# Mutating a minibinder against a DNA-directed RNA polymerase subunit

A leucine in a loop of the target plays a double role at this site: its backbone hydrogen-bonds to a strand of the binder, while its side chain lies against that strand's nonpolar residues. The target is a DNA-directed RNA polymerase subunit from Poales, or possibly one domain of it, and the binder is a 65-residue miniprotein. All structures and binding changes described here are computed predictions, not experimental observations.

Target sequence: MEGLRVAKADLRVFVHPSQSSNLLPAVRRRLSSLLFKYDELFDGVLLSHEFSIEDDKAIILAGITPFFGVKVKAKLLLFSPKPDLMLEGKVVKIGADSIHAVVLGFASAAILKDDIRDEFKYKEKSEAGAFVSRLHKKHAIKVGSMIRFSVKSVDEELIHINGSLLQPNTGCLRWLCKHQSDDASHDRSKKRHRDAKSDKFDENGDQRQRHKSSKTYSHE

Starting binder sequence: MIRAVVRKDPDDDDPDIVVLRLFDSENGDPETDIEQSVLVISRLSARELVAPAAEHFDLVAEIEN

Here is the predicted structure of the unmutated complex.
Amino acid sequence: MEGLRVAKADLRVFVHPSQSSNLLPAVRRRLSSLLFKYDELFDGVLLSHEFSIEDDKAIILAGITPFFGVKVKAKLLLFSPKPDLMLEGKVVKIGADSIHAVVLGFASAAILKDDIRDEFKYKEKSEAGAFVSRLHKKHAIKVGSMIRFSVKSVDEELIHINGSLLQPNTGCLRWLCKHQSDDASHDRSKKRHRDAKSDKFDENGDQRQRHKSSKTYSHE
Amino acid sequence: MIRAVVRKDPDDDDPDIVVLRLFDSENGDPETDIEQSVLVISRLSARELVAPAAEHFDLVAEIEN
């Protein structure tokens, strides 16, 4: 999925003088306090970090507060969803007019009725409901499905994503991965071949025949 | 060093949904691990993120439950 990036940063981390003999844990605590929070400087939600202290000699801040500035080189894993990016999320709730998912296990996402393409029809199942494609009977979205969706908008304060299934290549991830291989076929066979694809979706499997031969779609 | 561990989600029967655990680790030593995040993602996205060609992590491990 998109929206995950690594950033390298040169930071100055300010620590209380009482920590001056133990800078490594102090810096670690300071950086870890930023985990799972949107940070405007990084333009993303911090998921993980590694760092090294560049200089053992702290810089004393002039003025009122006698904090030590410690130079740090950091590598940061950031979640930075932006409009039009393709994300994935695990569906946790389906209503007649909405699909609710969780991205990366923590960020909420909602796809509302107007953002669900017309091929998907709501079907009441015993206790959970589902959206089922009228064009492809095996393409279904239910609670527990991993879905690929496009970002419509993001509320960074709440870490909430408004998503869309209007775009091509959105829907149930298992179905998409299995059936993307089939799209490579006829138009390309005149000047191109079809591509390599995964054939691992056995229970969904309609690609069992061509599975292994798909990767060489380039005909040049 | 960011140390990554991929394992099956114990609460999900879908083999394509995995848990990615991320640690602050000294030289990749598991005994120094400080857990920073636990993420739920597809197995495909986990592989892309931790792939050597992606250069996102200094050490990668996969453990099945």

That leucine is target Leu104, and its partner is the binder's third strand. The binder's other strands, helix and loops reach the surrounding surface. Each trial makes one mutation in the reference, meaning the best design so far, and is compared with it. The starting design is the first reference.

Trial 1. After Leu49Ala, the modelled interface is about as stable as before. In the binder's helix, Leu49 only grazes target Leu4 and Leu77, and alanine keeps a faint contact with Leu4. The binder shifts, and its Glu48 gains a hydrogen bond to the backbone of target Met1. There is probably little packing to lose here, and the reference stays.

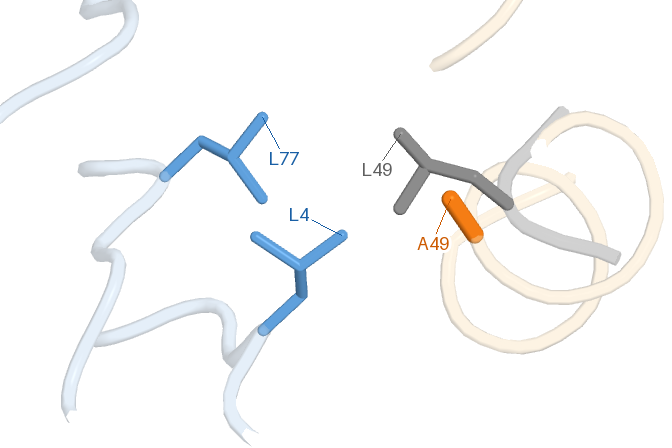
Leu49Ala is shown near target Leu4 and Leu77, with the old side chain gray, the new one orange and target residues blue. Here and below, any dashes link polar atoms that lie close in one sampled model; only those that persist from model to model count as bonds in the text.

Trial 2. The predicted effect of Gln36Phe on binding is essentially null. On the third strand, Gln36 rests against target Leu35, Ser48 and His49 and hydrogen-bonds to Ser48 and His49. Phenylalanine keeps the packing but cannot form those bonds. As the pose adjusts, binder Phe57 gains target Val6, Glu50 and Lys75, while binder Ile2 leaves target Ser48, His49 and Glu50. Gains and losses may cancel, and glutamine is retained.

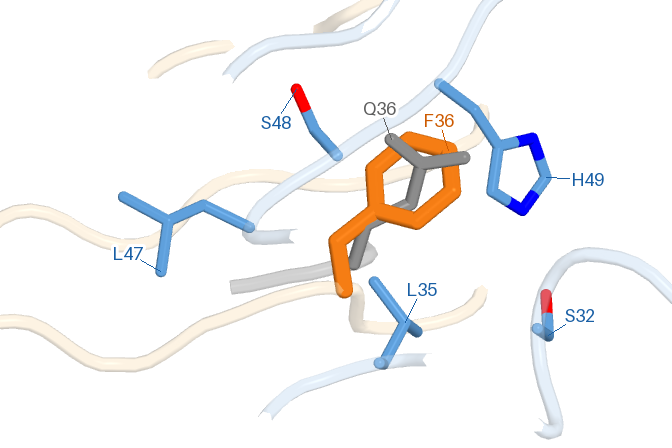
Gln36Phe is shown with target Ser32, Leu35, Leu47, Ser48 and His49.

Trial 3. Asp24Ile seems, in the prediction, to hurt binding. Asp24, on the second strand, forms a salt bridge with target Arg28, whereas isoleucine lies against target Glu50. In the shifted pose, binder Glu26 pairs with Arg28 and binder Phe57 reaches target Val6, but binder Gln36 loses target Leu35. A nonpolar side chain likely suits this charged patch poorly, even with a replacement bridge nearby. Aspartate stays.

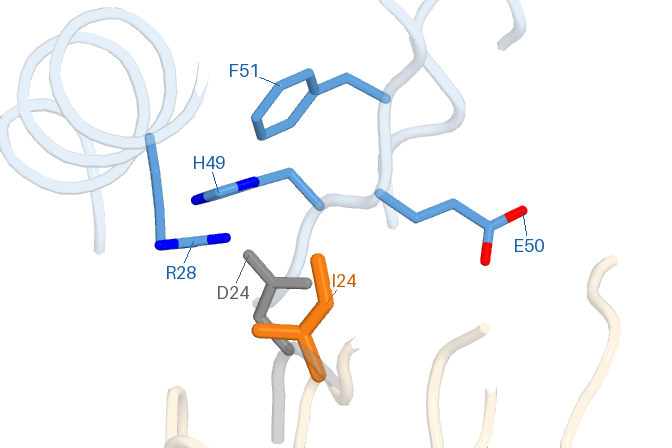
Asp24Ile is shown with target Arg28, His49, Glu50 and Phe51.

Trial 4. With Glu55Ile, predicted binding stays put. Glu55, in the helix, only brushes target Lys75, and isoleucine finds no lasting partner. The binder moves, gaining a backbone hydrogen bond from its Ile2 to target Glu50 and losing the contact between its Phe57 and target Leu77. Position 55 appears peripheral, and the mutation is set aside.

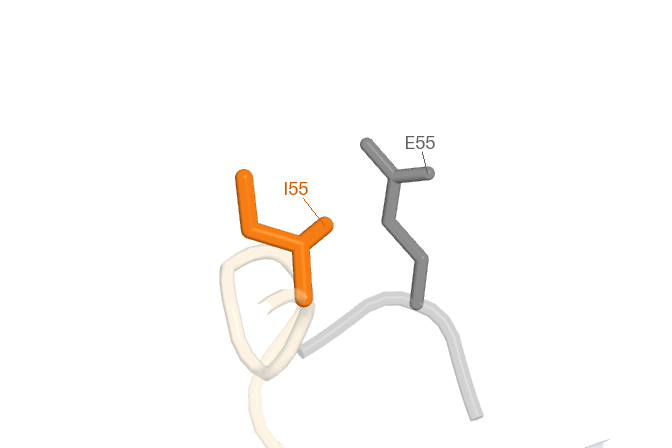
Glu55Ile is shown with the old binder laid onto the new pose and no target residue close enough to draw.

Trial 5. All told, the Val40Leu variant is expected to bind much as the reference does. This third-strand residue keeps its backbone hydrogen bond with the backbone of target Leu104, while the pose shifts and its packing moves from target Gly105 to Lys90. Either amino acid can supply a main-chain bond, which may explain the tolerance. Valine remains.

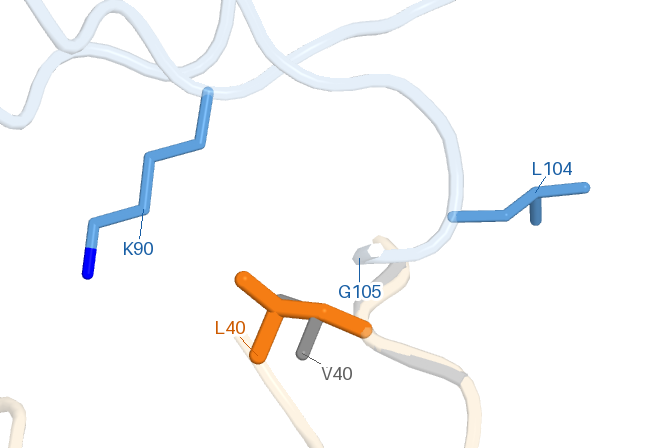
Val40Leu is shown with target Lys90, Leu104 and Gly105.

Trial 6. The computed interface after Asp12Lys is plausibly as stable as before. Reversing the charge in this binder loop removes a salt bridge with target Lys90, and the new lysine makes no steady contact. However, binder Asp9 and Asp11 now pair with Lys90, so neighboring acids seem able to stand in. The altered pose also brings binder Phe57 onto target Val6 and takes binder Ile2 off target Ser48. The reference is unchanged.

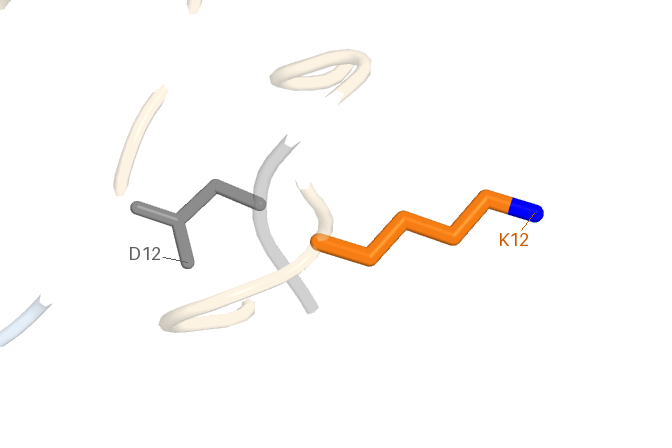
Asp12Lys is shown with the old binder superimposed on the new pose and no target residue near enough to include.

Trial 7. For His56Asn, the modelled effect on binding is roughly neutral. In the helix, the His56 ring lies against target Val6, which the smaller asparagine scarcely reaches. The binder shifts and its Ile2 meets target Lys75, perhaps offsetting the loss. Histidine is kept.

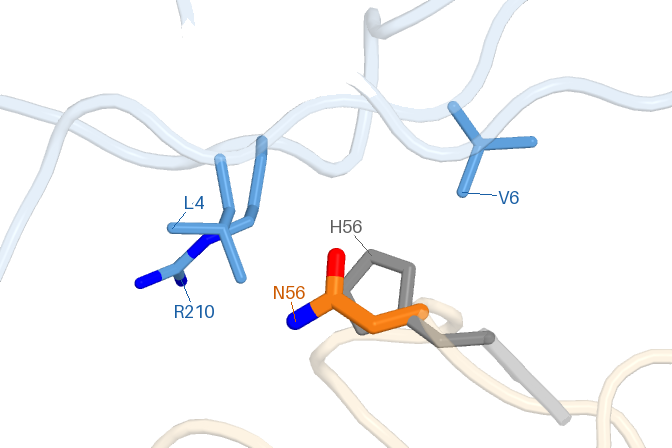
His56Asn is shown with target Leu4, Val6 and Arg210.

Trial 8. Ile41Met seems to help binding, as modelled. Both side chains reach from the third strand to target Leu104, but methionine is unbranched and more flexible, and may fit it more comfortably. In the new pose, binder Phe57 gains target Val6, Glu50 and Lys75. Binder Ile2 loses target Ser48 and His49, and binder Leu22 also leaves Ser48. Phe57 makes the same gains in trial 2 without a net benefit, so they are an incomplete explanation. The Met41 variant becomes the reference.

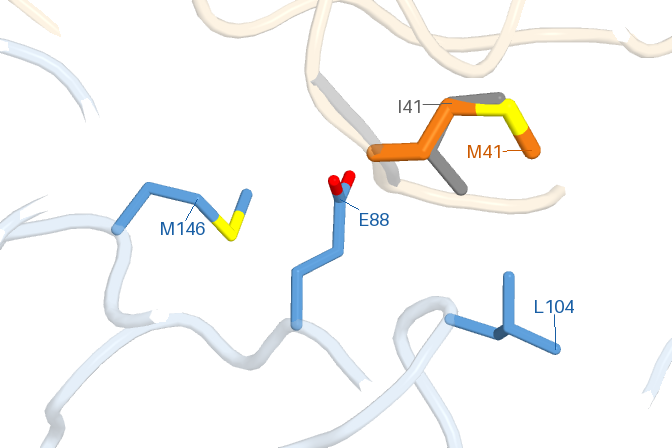
Ile41Met is shown with target Glu88, Leu104 and Met146.

Trial 9. With Leu49Val, predicted binding goes up. In the current reference, helix residue Leu49 sits against target Leu4 and Leu77. Valine keeps only Leu4, and the binder resettles with its Glu48 hydrogen-bonded to the backbone of target Met1. Alanine gains that bond too in trial 1, without an improvement. Valine may be small enough to allow the shift yet large enough to pack, although the two trials also differ at position 41. Val49 joins Met41 in the reference.

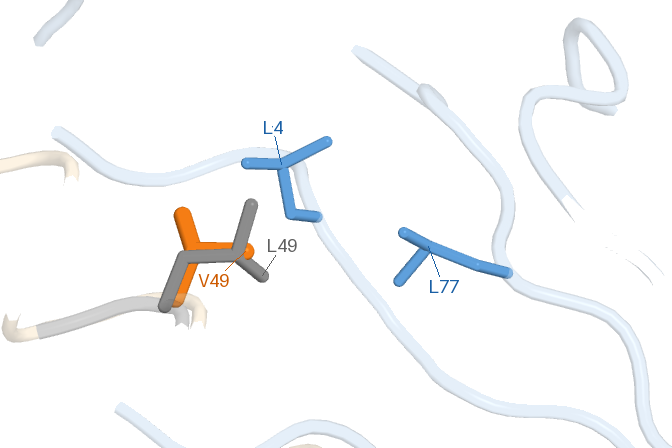
Leu49Val is shown with target Leu4 and Leu77.

Trial 10. Overall, the Ile2Lys variant is predicted to bind more weakly. Ile2, on the first strand, rests against target Glu50. Lysine keeps that contact and adds a hydrogen bond to the backbone of target His49, so the contacts do not explain the decline. Placing a positive charge beside an acid is no guarantee of a gain. Isoleucine stays.

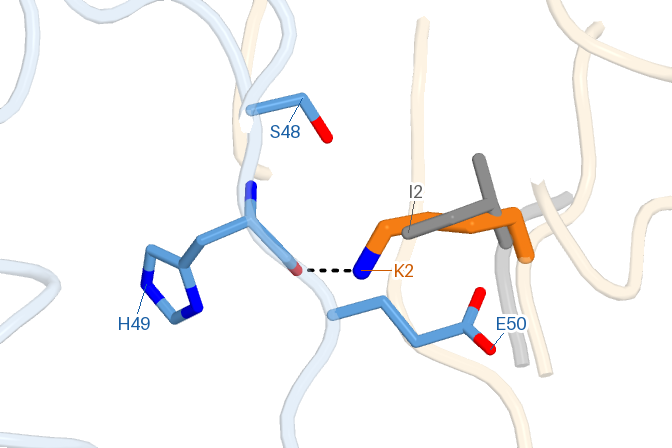
Ile2Lys is shown with target Ser48, His49 and Glu50.

Trial 11. Asp12Ser leaves the modelled interface about as stable as it was. The loop's salt bridge from position 12 to target Lys90 gives way to a glancing contact. Binder Asp9 takes over the charge pairing, and binder Asp11 adds a backbone hydrogen bond to the same lysine. As in trial 6, the acidic loop appears to compensate. The reference keeps Asp12.

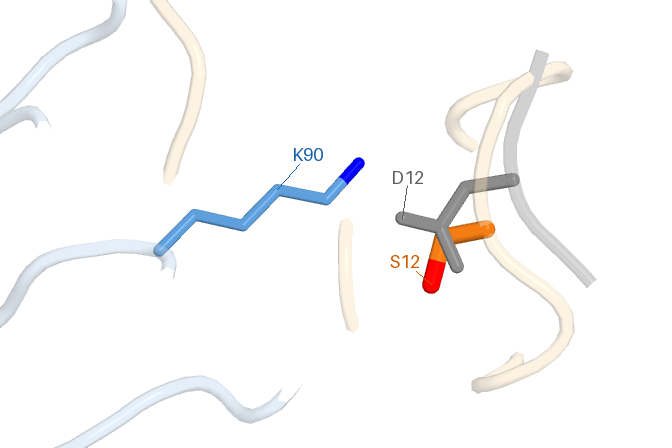
Asp12Ser is shown with target Lys90.

Trial 12. The computed effect of Asp58Pro on binding is unfavorable. Asp58, in the loop after the helix, sits near the like charge of target Glu50 but also makes a backbone hydrogen bond to it. Proline removes the charge and lies against Glu50, but has no backbone NH to donate. Binder Phe57 meanwhile exchanges target Glu50 for Ser48. The lost bond, or the stiffer loop, probably outweighs any relief from repulsion. The mutation is dropped.

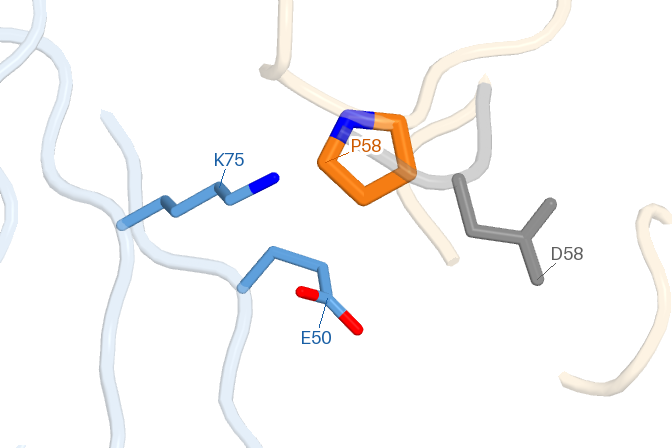
Asp58Pro is shown with target Glu50 and Lys75.

Trial 13. Ser45Ile appears to weaken binding in the prediction. From the helix, Ser45 hydrogen-bonds to target Glu88 and the backbone of target Met1. Isoleucine touches the same residues without bonding to either. Covering polar groups with hydrocarbon while removing their partner is a likely cost, and serine is retained.

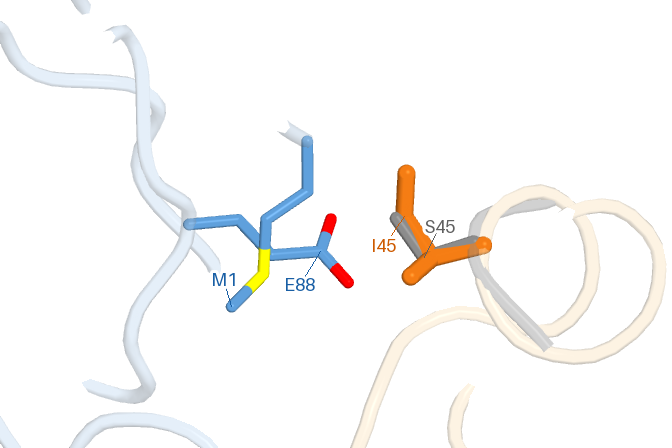
Ser45Ile is shown with target Met1 and Glu88.

Trial 14. With Met41His, predicted binding goes down sharply. Met41 nestles against target Leu104, whereas the histidine variant cannot be placed reliably on the target, so its contacts are unknown. Since both isoleucine and methionine are accommodated at this third-strand position, a rigid, polar ring may be a poor match in shape and chemistry. Met41 stays.

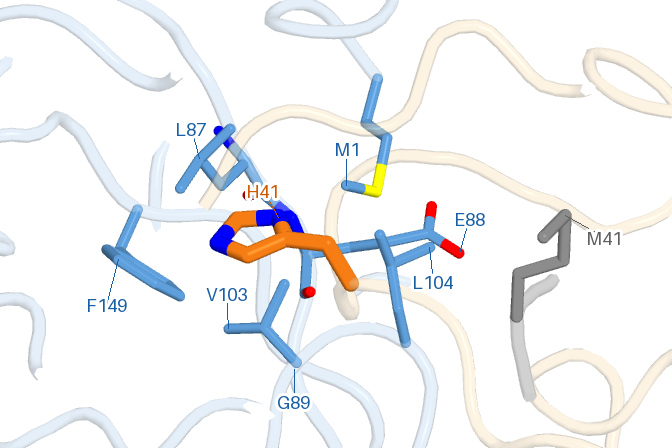
Met41His is shown with the variant laid onto the earlier design's pose, among target residues including Met1, Glu88, Val103, Leu104 and Phe149.

Trial 15. On balance, the Phe57Ser variant is expected to bind more weakly. Just past the helix, the Phe57 ring spreads across target Val6, Glu50, Lys75, Leu76 and Leu77. Serine holds none of these contacts. The pose also changes, breaking the backbone hydrogen bonds from binder His56 to target Lys75 and from binder Asp58 to target Glu50. The ring plausibly both covers this surface and positions its neighbors, and it remains in the reference.

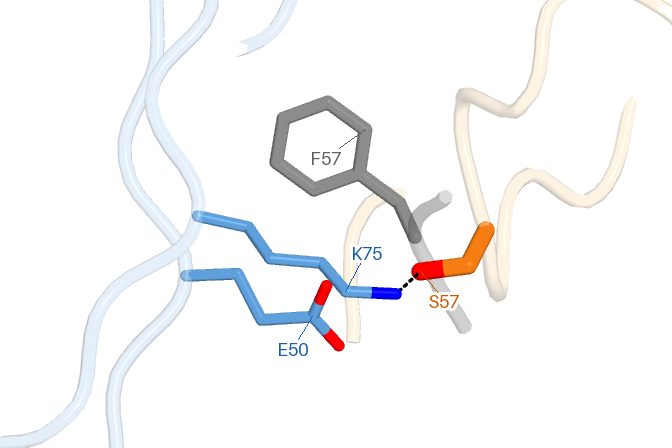
Phe57Ser is shown with target Glu50 and Lys75, with the old binder laid onto the new pose.

Trial 16. After Pro52Leu, the modelled interface is plausibly more stable. Pro52, in the helix, has no persistent contact with the target, while leucine reaches Leu4, Arg5 and Val6 on a target strand. The added nonpolar packing is a likely reason, and replacing proline may also favor the helix. Leu52 is carried into the reference.

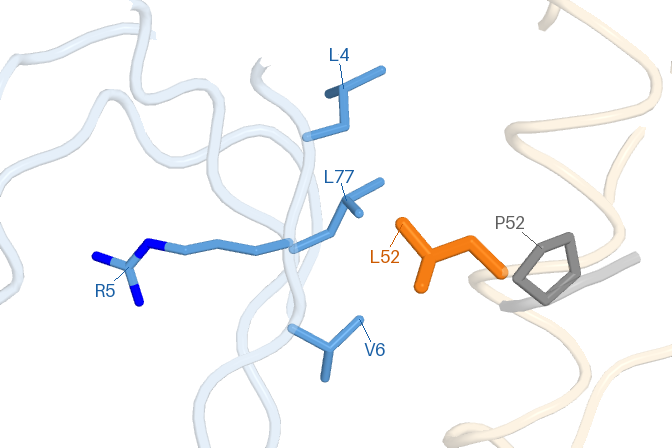
Pro52Leu is shown with target Leu4, Arg5, Val6 and Leu77, with the old binder laid onto the new pose.

The best design of the series combines Ile41Met, Leu49Val and Pro52Leu. It ranks far above the start in predicted binding, and its interface is modelled with confidence.

Final binder sequence: MIRAVVRKDPDDDDPDIVVLRLFDSENGDPETDIEQSVLVMSRLSAREVVALAAEHFDLVAEIEN

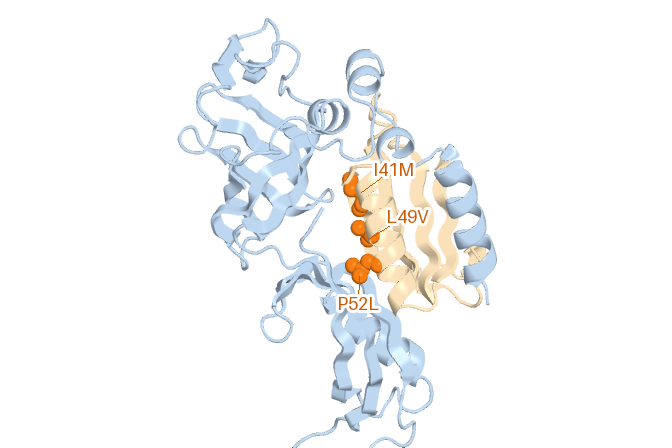
The whole final complex is shown with the target pale blue, the binder pale orange and the side chains that differ from the start as orange spheres.

Against this target, the predictions favor a binder whose third strand bonds through the backbone at position 40 to target Leu104 and sets a flexible, nonpolar side chain beside it at 41. Methionine ranks above isoleucine there, and histidine far below. Binder Ser37, Leu39 and Ser42 also line this interface, though no trial tests them. Over the target patch around Leu4, Val6 and Leu77, the favored binder residues are a compact valine at 49, a leucine at 52 and a phenylalanine ring at 57.

Among polar contacts, the predictions favor an acid at binder position 24 facing target Arg28, a small hydrogen-bonding side chain at 45 facing target Met1 and Glu88, and a backbone at 58 free to bond with target Glu50. Binder positions 12, 36, 40, 55 and 56 tolerate the mutations tried. The predicted changes to avoid are a polar ring at 41, isoleucine in place of the polar residues at 24 or 45, serine in place of the ring at 57, proline at 58 and lysine in place of isoleucine at 2.